Substitutions in a minibinder against an insect glutathione transferase

A phenylalanine at the end of a helix, just before a short loop, was the landmark of this site on a glutathione transferase from Endopterygota. The binder facing it was a helical miniprotein of 72 residues. All structures and binding effects described here were computed, and none was measured in an experiment.

Target sequence: MDFYYMPGSAPCRAVQMTAAAVGAELNLKFLNLMAGEHMKPDFLAINPQHTIPTLVDNGFGLWESRAICTYLIEKYGKESLFPKDPKTRAIINQRLYFDMGTLYQKFADYYYPQLFAKAPADPEKFKAMETAMGFFNTFLEGNKYAAGNDLTVADICLVATISTYDAAGFDLSKFPNVAKWFELCKKTVPGYAINQAGVDEFKKFFN

Starting binder: SEESIFDAFLRGVARMRDLSAEILRKKAAGEPLDPADAREIAELHAALAPWFFGDIPPDLRKVLKDDFGIDL

Predicted starting complex, target first:
Amino acid sequence: MDFYYMPGSAPCRAVQMTAAAVGAELNLKFLNLMAGEHMKPDFLAINPQHTIPTLVDNGFGLWESRAICTYLIEKYGKESLFPKDPKTRAIINQRLYFDMGTLYQKFADYYYPQLFAKAPADPEKFKAMETAMGFFNTFLEGNKYAAGNDLTVADICLVATISTYDAAGFDLSKFPNVAKWFELCKKTVPGYAINQAGVDEFKKFFN
Amino acid sequence: SEESIFDAFLRGVARMRDLSAEILRKKAAGEPLDPADAREIAELHAALAPWFFGDIPPDLRKVLKDDFGIDL
């Protein structure tokens, strides 16, 4: 399967960890964004949104990292990562949408204008990140993992996001359930070494 | 190489940052804005957007739209 990506991108790291967890082989295609490779007709024919990550599985084009992760799990039959029980699957999906629309989004809202536009740090956006992290801390109360007591795709996607917060210098010690869960994920999420290598690349934005 | 491509991306981000700050400084100071700088911002934005989803400060977006007709 062809996988169009950039090192250090959190959504790309989540797909790579999922691929490791299910034993999927990815043919890594480092997309040269500065050369405009994402805007060329051959790439636009695959993904009209011209985004990363993008997967091509024998002519089947798919983007959105969380959709790619669940696709790989279902294709390779690793049901423990995305169980078919409706209530269990609903909580996992709830965590994936929270990751995308709340947790990752609040990180991007605060940090990205500073990184690529020299915008001043916005205290209200920082407060929004703390509020989002507080929700995640609450979701972990009484649970070993993000969607219950078993490792799922929710943990893989969330650990990519949380490791990005940590790399940017966000103080996780204020959120003890998140901090404990993060240390657990470093030891238990398959392919975490791939995530850490990408975190080290992402940290270059802050040098 | 992959390392070289990522280093070029990081330089693009730094260039976007410096150029954005300079455009906003000039606007605030009432200095003339250079259309070449606005075009470079648009090119950098297109290259960086897959990572940052086009998340651009509202004041920069407004200057690009109002002064140059560039809608990012």

That phenylalanine was target F116. In the starting model, binder helix 1 ran from target F30 past M6 and F205 to F116–K118, while helix 2 met target L33, M34, H38 and Y112. Each step altered the running best, initially the starting binder.

Step 1. Predicted binding after F9W was much weaker. Binder F9, on helix 1, had nestled among target M6, L33, M34 and F205, and the tryptophan variant could not be placed reliably. The indole was probably too large for this hydrophobic pocket.

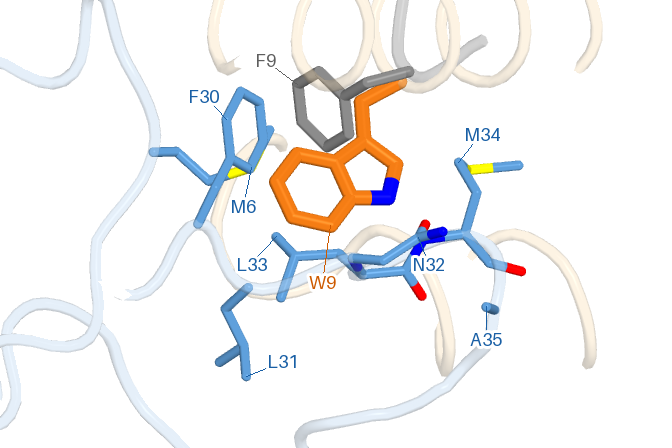
F9W laid onto the earlier pose near target M6, L33 and M34, with the old side chain gray, the new one orange and target residues blue. Dashes in these pictures mark polar contacts in a single prediction; the text follows the consensus of the predictions, so the two can differ.

Step 2. With F6D, the binder was expected to bind far less strongly. Binder F6, on helix 1, had lain against target M6, F30, E201 and K204. No dependable complex emerged, plausibly because aspartate removed a nonpolar ring and put a negative charge near target E201.

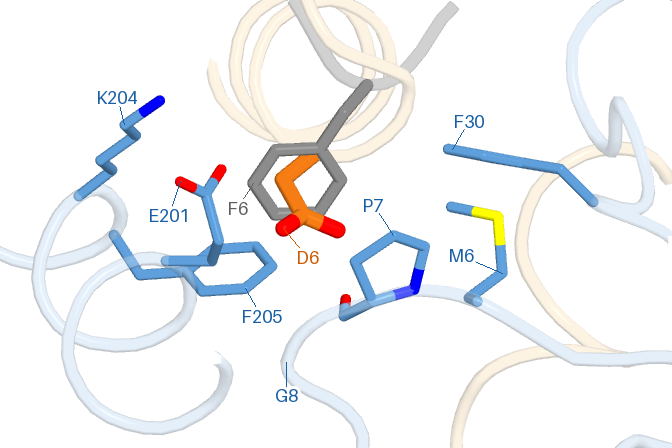
F6D superimposed on the earlier pose, with target M6, F30, E201 and K204.

Step 3. In the model, A47V seemed to bind less strongly than the running best. Binder A47, on helix 2, had rested against target M34, and the variant's placement was uncertain. This close approach may leave little room for more than a methyl group.

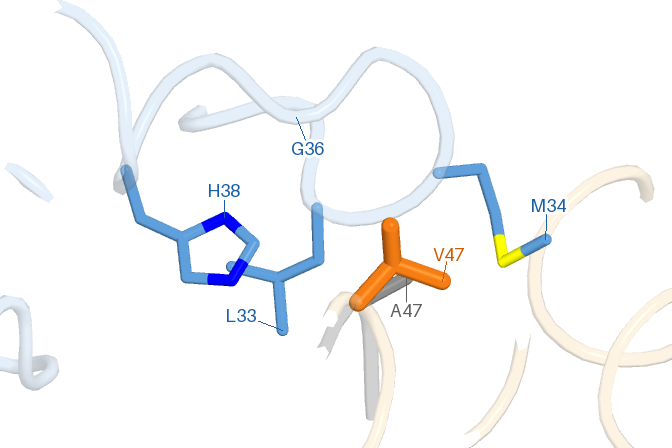
A47V beside target L33, M34 and H38.

Step 4. When W51S was modeled, the complex was greatly destabilized. Binder W51, on helix 2, had covered target M6, G8, S9 and F205. The variant had no trustworthy pose, and serine was presumably too small and polar to fill that space.

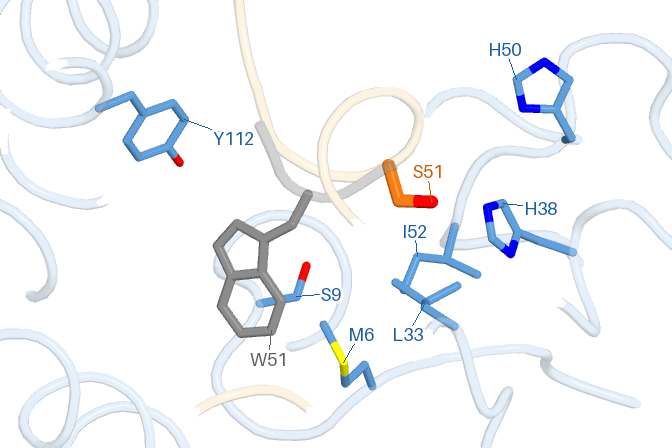
W51S with target M6, S9, L33 and I52.

Step 5. Computed binding after S20T was weaker. Binder S20, on helix 1, had touched target A117. Threonine kept the hydroxyl, but its extra methyl may have crowded the target loop, although no reliable structure was available to show this.

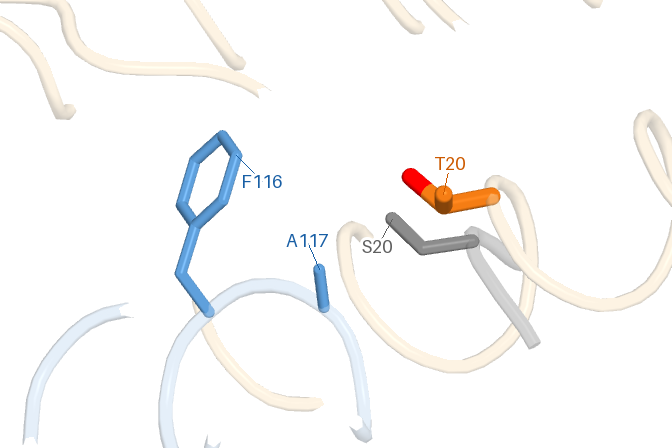
S20T next to target F116 and A117.

Step 6. Carrying R17Y, the binder was predicted to bind much less strongly. Binder R17, on helix 1, had hydrogen-bonded to the backbone of target L115, made a backbone-to-backbone bond with F116, and lain along F116, A117 and K118. The variant's position was unresolved. A rigid phenol probably could not reproduce arginine's reach and hydrogen bonding at the end of the target helix.

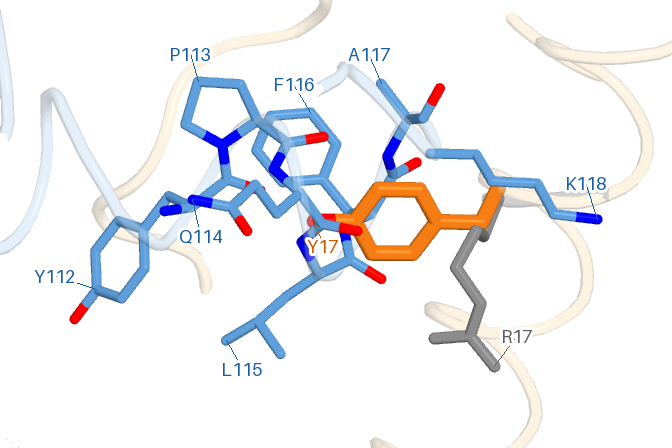
R17Y overlaid on the earlier pose, with target L115, F116, A117 and K118.

Step 7. The S20L variant appeared in the prediction to bind less strongly than the running best. Binder S20 had sat against target A117, and leucine there gave no convincing complex. Taken with threonine, this suggested a position suited to a small side chain.

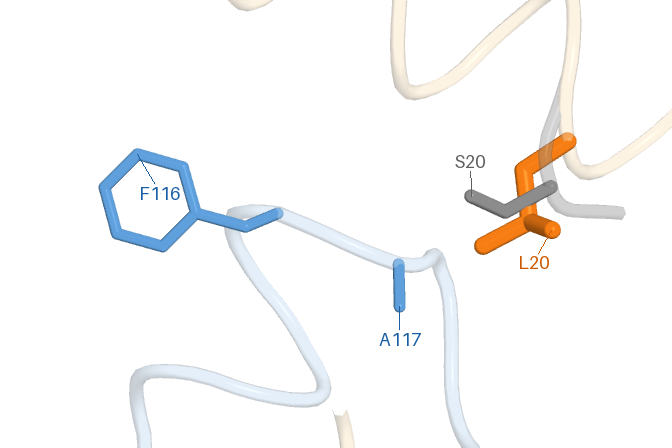
S20L next to target F116 and A117.

Step 8. When A46M was modeled, the complex was stabilized. The backbone of this helix 2 residue kept its hydrogen bond to target H38, and the longer side chain now reached target M39. The flexible methionine likely added nonpolar contact without disturbing that bond. A46M was carried forward as the running best.

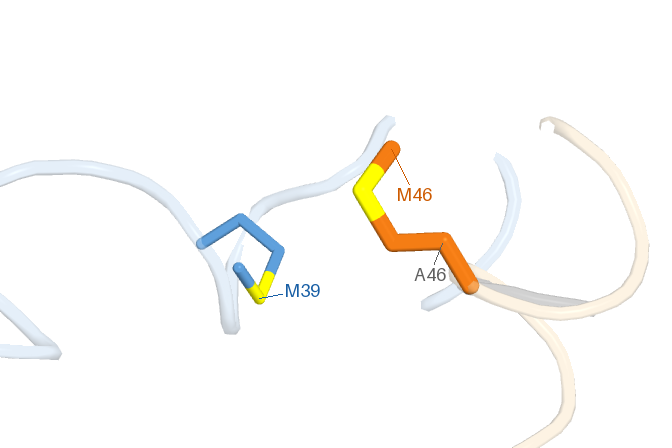
A46M with target M39.

Step 9. Predicted binding after L44Y was far weaker. Binder L44, on helix 2, had only grazed target M34, and the variant could not be positioned with confidence. So slight a contact did not explain the loss.

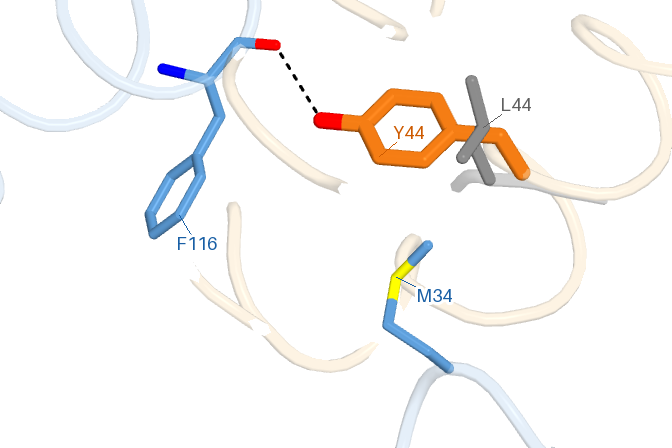
L44Y with target M34 and F116.

Step 10. With D55Y, the binder was expected to bind much more strongly. Binder D55, in a loop, had held a negative charge near target D109, whereas tyrosine lay against target Y112, P113 and F116. Elsewhere, binder S20 gained a hydrogen bond to the target F116 backbone, binder L48 met F116, and binder F53 met target P11, while binder V13 lost contact with F116. Relief of repulsion and new aromatic packing probably both contributed. The running best became A46M+D55Y.

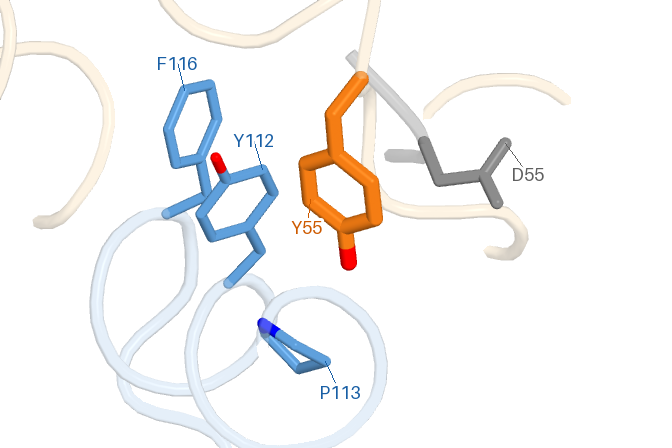
D55Y with target Y112, P113 and F116.

Step 11. The modeled A47W variant seemed to bind less strongly than the running best. Tryptophan touched target L33 as well as M34, which alanine had already reached. As with valine, a larger side chain fared worse, perhaps because it hindered the close seating of binder helix 2.

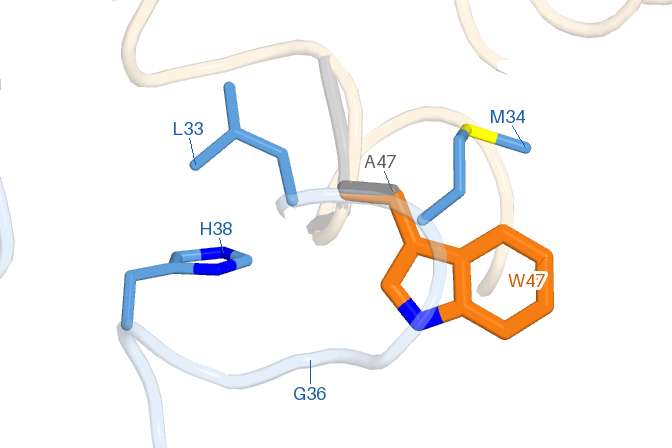
A47W beside target L33, M34 and H38.

Step 12. When W51M was modeled, the complex became more stable. Methionine retained target M6, G8, S9 and F205 but gave up F202, which tryptophan had touched in the running best. Binder V13 and F52 both gained contact with target L115, and binder P50 with target I52. Unlike serine, a pliable hydrophobic chain may have filled the space while letting its neighbors settle. The running best became A46M+W51M+D55Y.

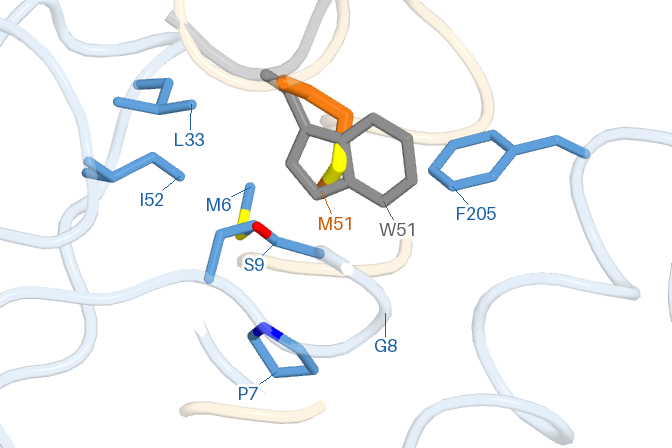
W51M among target M6, G8, S9 and F205.

Step 13. Computed binding after A8W was much weaker. Binder A8, on helix 1, had scarcely reached target M34. Tryptophan pressed against M34, but binder F9 lost that contact, and binder E2 and I5 parted from target F30 and N32, respectively. New contacts from binder I5 to target M6 and binder R17 to target A117 evidently did not compensate. The bulky ring may have shifted the start of helix 1.

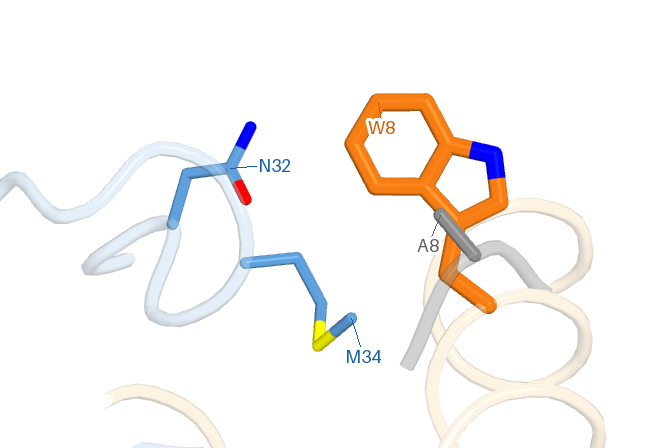
A8W with target N32 and M34.

Step 14. Given Y55R, the binder was predicted to bind less strongly. Arginine formed a salt bridge with target D109 and a hydrogen bond to Q105, and touched A108, Y112 and P113, but no longer F116. Binder P57 exchanged target F116 for A119, binder S20 lost its bond to the F116 backbone, and binder F53 left target P11. The arrangement around F116 was apparently worth more than the new charge pair.

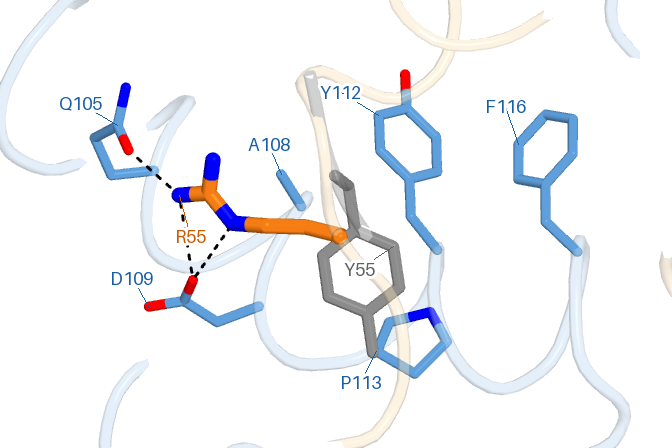
Y55R with target Q105, D109, Y112, P113 and F116.

Step 15. In the model, F9I appeared to bind less strongly than the running best. Isoleucine kept target L33, M34 and F205 but fell short of M6, which binder I5 now touched. Binder M51 also lost target F205, and binder F52 lost target L115. With tryptophan disfavored too, phenylalanine seemed the closest match to this pocket in size and shape.

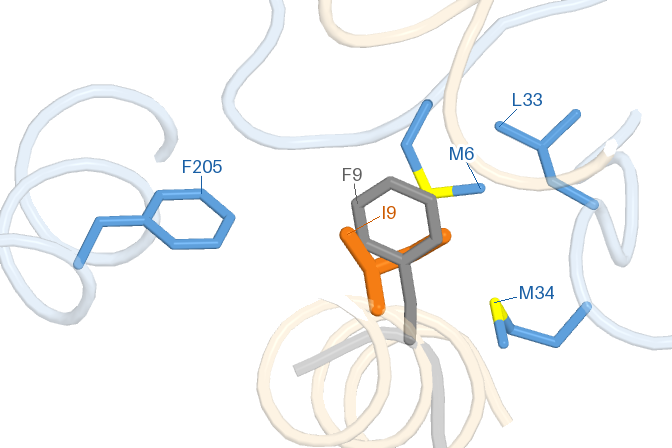
F9I among target M6, L33, M34 and F205.

The best design overall was A46M+W51M+D55Y, predicted to bind far more strongly than the starting binder.

Final binder: SEESIFDAFLRGVARMRDLSAEILRKKAAGEPLDPADAREIAELHMALAPMFFGYIPPDLRKVLKDDFGIDL

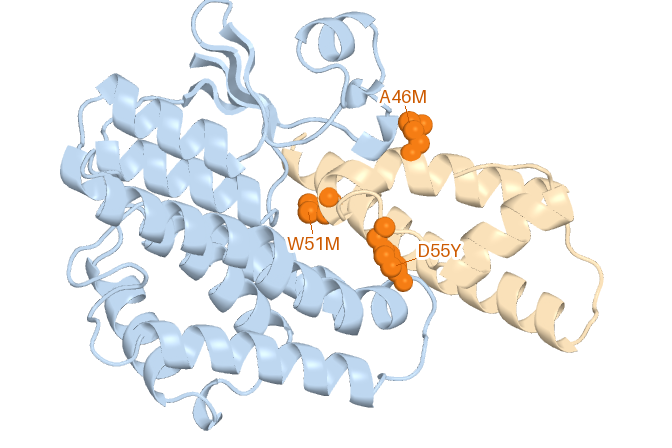
The final complex, with the target pale blue, the binder pale orange and the side chains of A46M+W51M+D55Y as orange spheres.

The predictions favored a largely hydrophobic interface with closely fitted side chains. On binder helix 1, that meant phenylalanines at 6 and 9 against the target surface around M6, F30, L33 and F205, and arginine at 17 bonding to the target L115 backbone. On helix 2, they favored methionine at 46 to reach target M39 and methionine at 51 over target M6, G8 and S9. In the binder loop, tyrosine at 55 against target Y112, P113 and F116 outranked both charged residues tried.

The models preferred binder A8, S20 and A47 to stay small, and leucine to tyrosine at 44. They disfavored aspartate near target E201 or D109, serine at binder 51, and bulky side chains at the binder's alanine positions 8 and 47, even when these made new contacts.